# Mutational analysis of a minibinder against a VapC9 PIN-like protein

The target was the VapC9 PIN-like domain-containing protein from a Micrarchaeota archaeon.

Target sequence: MKILVDTNILLALVEARVDIVALAQDVFPEAGFCVMRQTIEEIKAKRPTALMLIEGYLAKNKFSTIPGQGKADDLILQWASREGAAVATLDFALKKRLKKAGVQVISVKNNKLIL

Starting binder sequence: SKKIKKILKKVLKILKKEIKKLEKNKKSKKSKQEYSFYKKIYYNLKKFLKKDDSDINIKFLEVLLIIVSDNKEIAKLIKKAIKEESN

All structures and mutational effects were determined by computation and not by experiment.

## Round 1: D55E

D55E had essentially no effect on predicted binding. In a binder loop, Asp55 made no persistent contact with the target, whereas the longer Glu55 reached target Thr49. The added contact brought no evident benefit, and the starting design remained the incumbent.

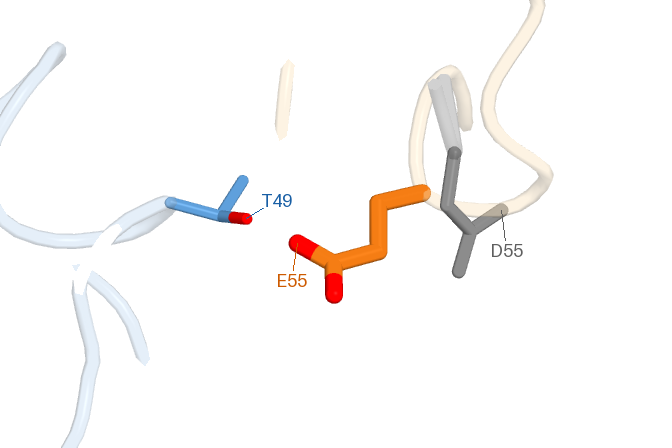
D55E beside target Thr49, with the old side chain in gray, the new one in orange and the target in blue. Here and below, any dashes link polar atoms that lie close in one sampled model; only those that persist from model to model count as bonds in the text.

## Round 2: Q33H

For the Q33H variant, the computed strength of binding grew. Gln33, in binder helix 2, had only grazed target Lys62. His33 rested against that residue and hydrogen-bonded to the backbone of target Ala59, so the rigid, polar ring probably secured this edge of the interface better than the flexible amide. The variant became the incumbent.

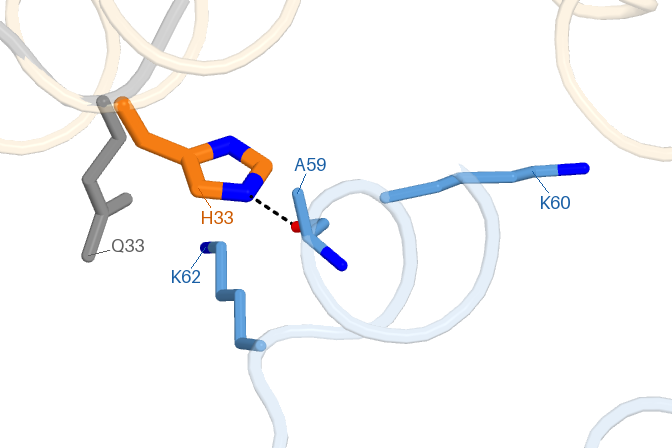
Q33H with target Ala59, Lys60 and Lys62.

## Round 3: E62H/V63A

E62H/V63A rendered the binder more potent in modelled binding. In binder helix 3, His62 replaced the salt bridge from Glu62 to target Arg17 with a hydrogen bond and kept the packing. Val63 had touched target Leu13, Val14, Arg17 and Leu53, while Ala63 met only Val14.

Elsewhere, binder Leu64 settled against target Leu53, binder His33 bonded to the backbone of target Lys60, and binder Lys59 no longer lay near the like charge of Arg17. A smaller side chain may have let the helix seat better, but neither mutation was tested alone. Both were carried forward.

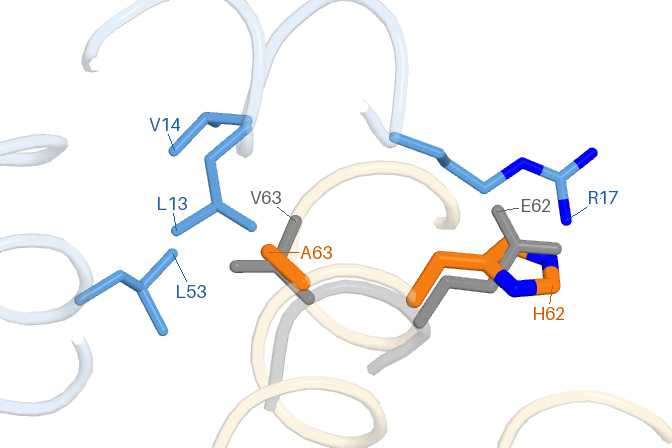
E62H/V63A with target Leu13, Val14, Arg17 and Leu53.

## Round 4: S69K

The S69K variant was about equal to the incumbent in predicted binding. Ser69, in a binder loop, brushed target Lys60, and Lys69 made similarly marginal contact with target Asp19 and Lys60. No salt bridge formed with the aspartate, and the incumbent was retained.

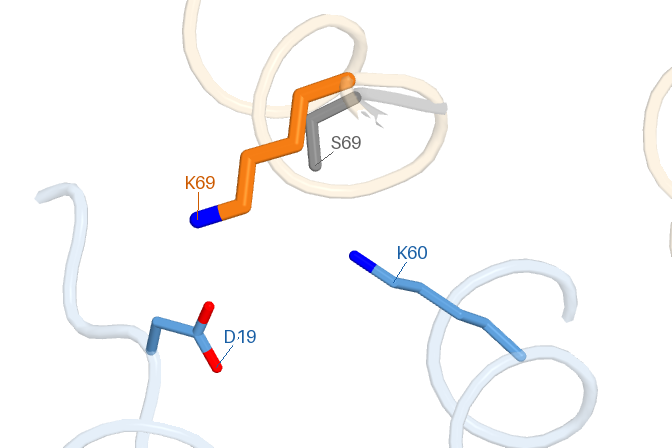
S69K with target Asp19 and Lys60.

## Round 5: K21R/N44R/D52Y

With K21R/N44R/D52Y, computed binding deteriorated. Position 21, in binder helix 1, engaged the target in neither form. In helix 2, Asn44 had hydrogen-bonded to target Glu55 and the backbone of target Met52; Arg44 lay against both but exchanged those bonds for a salt bridge to Glu55. In the binder loop, Tyr52 reached target Thr49, where Asp52 had lacked a stable partner.

Binder Phe48 and Phe60 both lost Met52, and binder His33 lost its bond to target Lys60. The long arginine may have disturbed packing around the methionine, although its effect was not isolated. The variant was discarded.

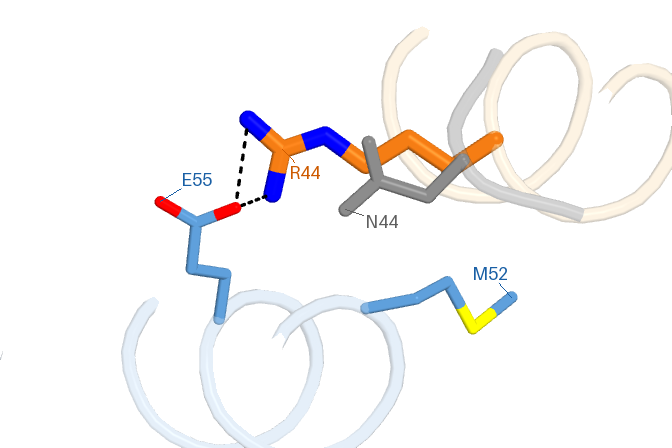
N44R with target Met52 and Glu55.

## Round 6: K40L/D52Y/S69K

K40L/D52Y/S69K improved predicted binding. Leu40, in binder helix 2, lay against target Glu55 as Lys40 had, and binder Lys69 again only skimmed target Asp19 and Lys60. Binder Tyr52, unlike the aspartate, covered target Thr49 and Met52.

Around this patch, binder Lys47 gained contact with target Met52, binder Phe48 reached target Leu53, and binder Asp55 hydrogen-bonded to target Thr49. These gains apparently outweighed the contacts lost from binder His33, Ile41 and Phe60 to target Lys60, Gly56 and Met52, respectively. The aromatic ring plausibly extended the nonpolar interface, although this round alone could not assign credit. All three mutations entered the incumbent.

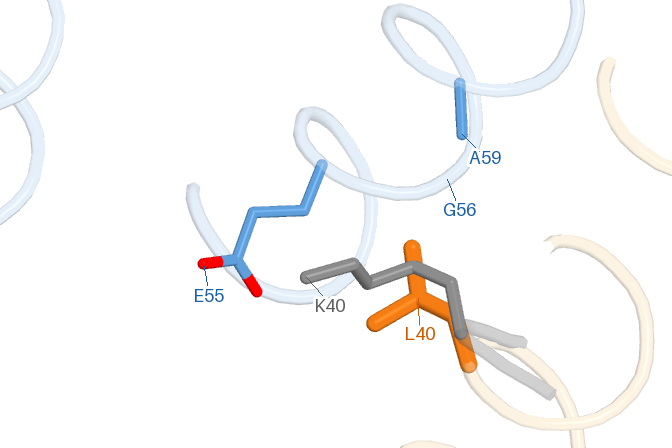
K40L with target Glu55, Gly56 and Ala59.

## Round 7: H62Y/I66V/I67Y

For the H62Y/I66V/I67Y variant, the expected strength of binding shrank sharply. In binder helix 3, His62 had bonded to target Arg17. Ile66 had spanned target Leu13, Arg17, Asp19 and Tyr57, and Ile67 had covered target Leu53, Gly56 and Tyr57. The variant could not be placed reliably on the target, so its contacts were unknown. Bulky tyrosines and a shortened side chain may have spoiled a close fit, and the incumbent stood.

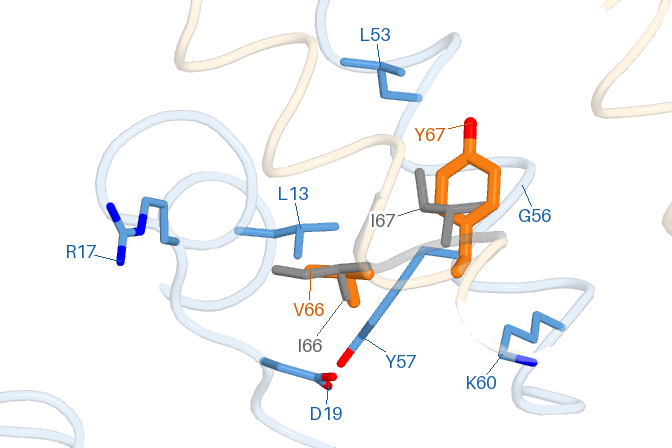
I66V/I67Y with target Leu13, Arg17, Asp19, Leu53, Gly56, Tyr57 and Lys60.

## Round 8: K59R/L64V

K59R/L64V rendered the binder far less potent in predicted binding. In binder helix 3, Lys59 had formed a salt bridge with target Glu15, while Leu64 had made only glancing contact with target Leu53. No dependable complex emerged. Because arginine preserves the charge, the β-branched valine, which suits helices less well than leucine, was the likelier though unproven cause. Neither mutation was kept.

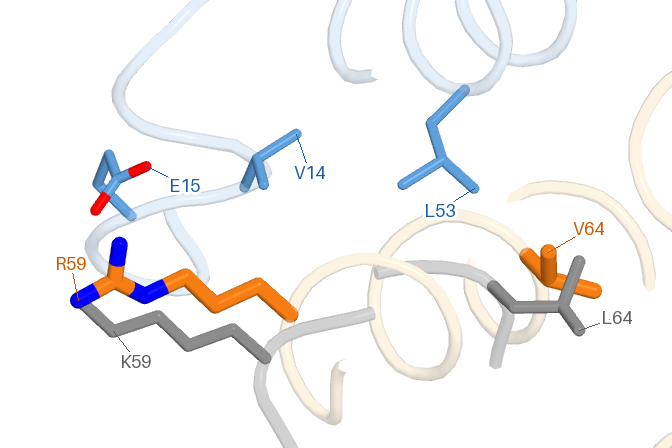
K59R/L64V laid onto the incumbent's pose, with target Val14, Glu15 and Leu53.

## Round 9: H62R/I67Q

The H62R/I67Q variant was predicted to be a much weaker binder than the incumbent. Binder Arg62 gave up the histidine's hydrogen bond and placed a positive charge beside target Arg17. Binder Gln67 kept the isoleucine's neighbours and bonded to the backbone of target Leu53 and Tyr57, but brought an amide into a nonpolar patch.

Binder Asp70 gained a salt bridge to target Lys60, while hydrogen bonds from binder Asp55 to target Thr49 and from the binder's Ile66 backbone to Lys60 disappeared. Charge repulsion and polar burial probably cost more than the new bonds returned, and the variant was dropped.

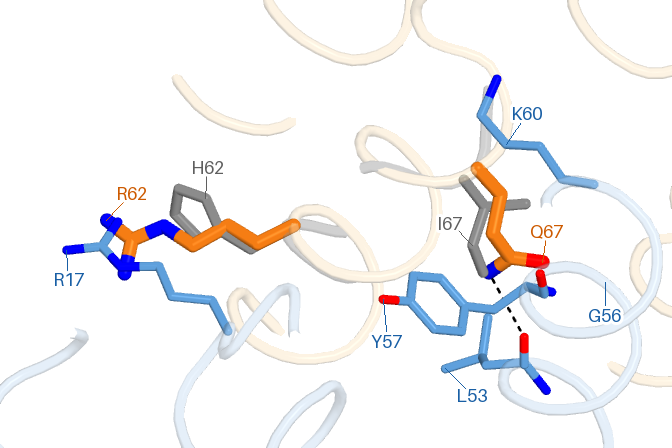
H62R/I67Q with target Arg17, Leu53, Gly56, Tyr57 and Lys60.

## Round 10: L40N/A63M/D70Q

With L40N/A63M/D70Q, modelled binding deteriorated severely. Binder Leu40 had rested on target Glu55 and binder Ala63 on target Val14, while Asp70, in a binder loop, scarcely reached target Lys60. The variant's placement was too uncertain to assign contacts. Methionine may have crowded the helix 3 face, consistent with round 3, but the other mutations could also have contributed. The incumbent was unchanged.

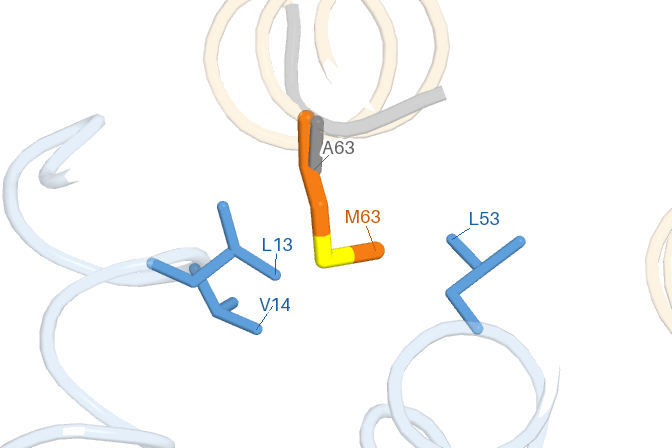
A63M with target Leu13, Val14 and Leu53.

## Round 11: L64I

L64I greatly weakened predicted binding and was rejected. No reliable bound arrangement was found, a result that the faint contact between binder Leu64 and target Leu53 did not explain. Isoleucine shares β-branching with the valine of round 8, which suggested that leucine's shape supported helix 3 or its packing within the binder.

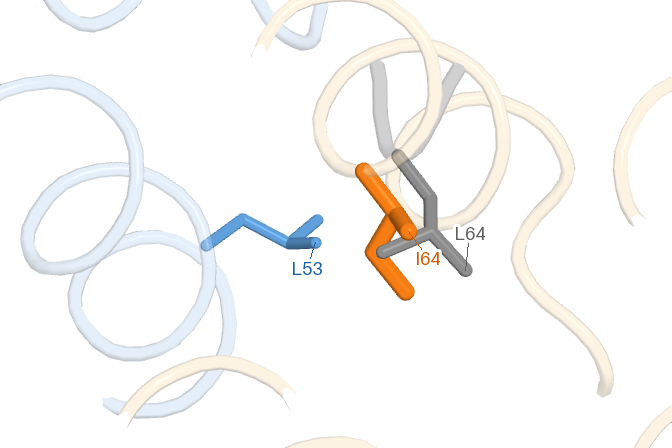
L64I laid onto the incumbent's pose, with target Leu53.

## Round 12: Y52N

For the Y52N variant, the computed strength of binding shrank. Binder Asn52 held neither of the tyrosine's contacts with target Thr49 and Met52. Binder Phe60 regained Met52, but binder Asn44 lost its hydrogen bond and Lys47 its packing there, and binder Phe48 left target Leu53. This single mutation showed that the tyrosine contributed, probably both by covering the patch and by organizing its neighbours. Tyr52 was retained.

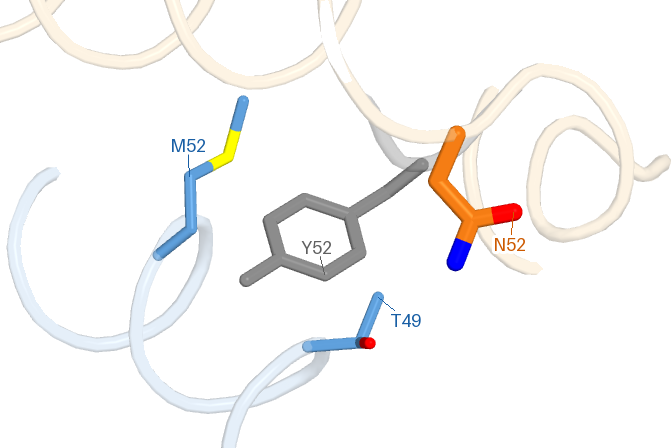
Y52N with target Thr49 and Met52.

## Round 13: F37Q/H62D

F37Q/H62D rendered the binder far less potent in modelled binding. Phe37, in binder helix 2, had lain across target Ala59 and Lys60, whereas Gln37 kept only Lys60. Binder Asp62 formed a salt bridge with target Arg17 in place of the histidine's hydrogen bond. Further away, binder Phe48 lost target Leu53 and binder Asp55 lost target Thr49. Charge pairing apparently could not offset the reduced packing, although the mutations were not separated. Neither was adopted.

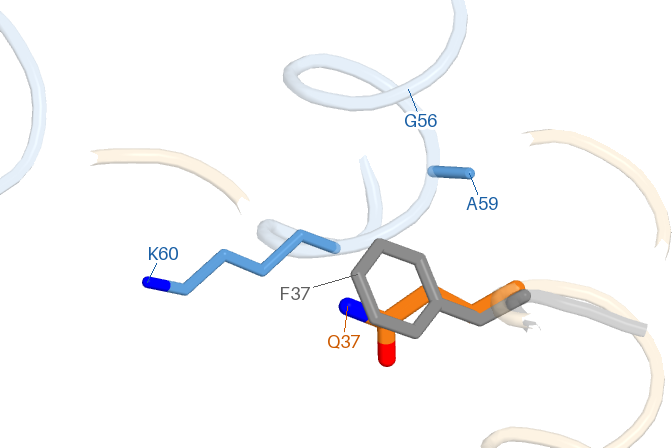
F37Q with target Gly56, Ala59 and Lys60.

## Round 14: F48A/Y52I

The F48A/Y52I variant was computed to be a weaker binder than the incumbent. Phe48, in binder helix 2, had contacted target Thr49, Met52 and Leu53, but Ala48 reached only Met52. Binder Ile52 made no lasting contact, suggesting that hydrophobicity without the tyrosine's reach was insufficient. A new contact between binder Phe37 and target Gly56 did not compensate, and both aromatic residues were kept.

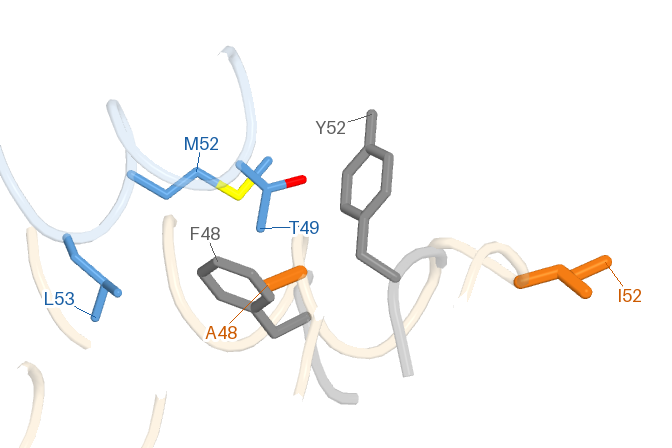
F48A/Y52I with target Thr49, Met52 and Leu53.

## Round 15: Y52A/F60L

With Y52A/F60L, predicted binding deteriorated. Binder Ala52 disengaged from the target, while Leu60, in helix 3, kept the phenylalanine's contact with target Leu53 and added target Thr49. Binder Phe37 and Ile41 gained target Gly56, and binder Ala63 gained target Leu13, but the interactions acquired by binder Lys47, Phe48 and Asp55 in round 6 were lost. The resemblance to round 12 implicated removal of the tyrosine and left the effect of F60L unresolved. The incumbent remained.

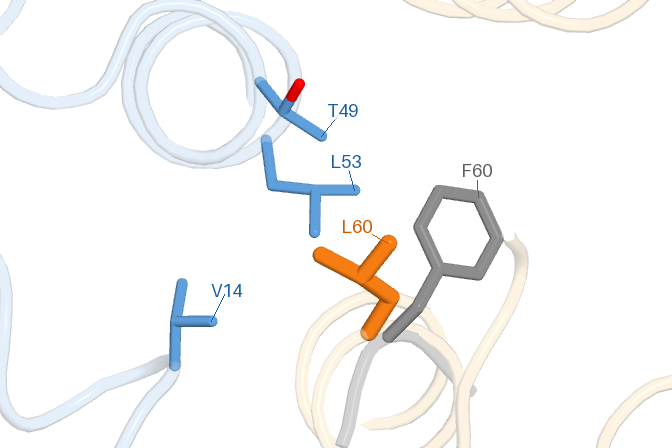
F60L with target Val14, Thr49 and Leu53.

## Round 16: L40F/N44W/I66V

L40F/N44W/I66V strongly weakened expected binding. Binder Leu40 had contacted target Glu55, binder Asn44 had bonded to the backbone of target Met52, and binder Ile66 had bridged target Leu13, Arg17, Asp19 and Tyr57. No trustworthy complex was available for comparison. The large rings may have crowded helix 2, and valine may have underfilled the isoleucine's site, although I66V was isolated neither here nor in round 7. The variant was set aside.

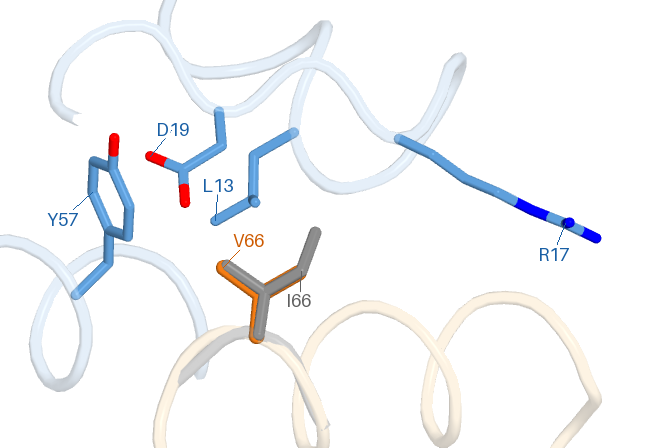
I66V with target Leu13, Arg17, Asp19 and Tyr57.

## Final design and target preferences

The best design was the round 6 variant, Q33H/K40L/D52Y/E62H/V63A/S69K relative to the start. It had a confidently modelled interface and was predicted to bind far better than the starting design.

Final binder sequence: SKKIKKILKKVLKILKKEIKKLEKNKKSKKSKHEYSFYKLIYYNLKKFLKKYDSDINIKFLHALLIIVKDNKEIAKLIKKAIKEESN

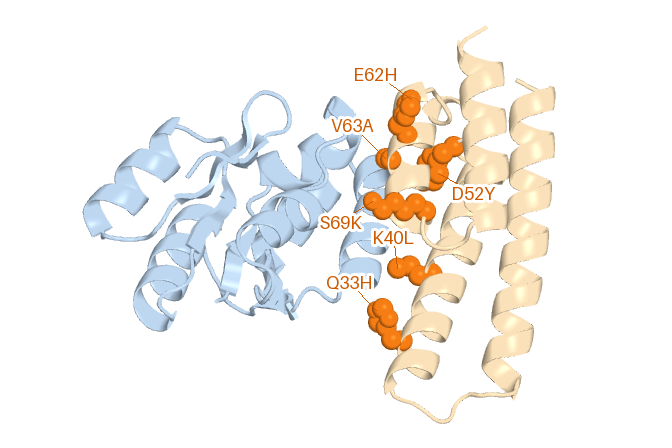
The final complex, with the target in pale blue, the binder in pale orange and side chains that differ from the start as orange spheres.

The predictions favored a largely nonpolar interface carried by binder helices 2 and 3 and the intervening loop. Around target Thr49, Met52 and Leu53, they favored aromatic residues at binder positions 48 and 52, supported by the compact, hydrogen-bonding Asn44. Binder His33 and Phe37 suited the edge around target Ala59. On helix 3, the preferred combination was His62 beside target Arg17, a small residue at 63, leucine at 64, and isoleucines at 66 and 67 against target Tyr57.

The predictions argued most directly against β-branching at binder position 64 and removal of Tyr52. Combined mutations also cautioned, less conclusively, against bulk at 44 or 63, a charged residue at 62, a shorter side chain at 66, and glutamine at 37 or 67. New salt bridges did not rescue variants that disturbed this packing.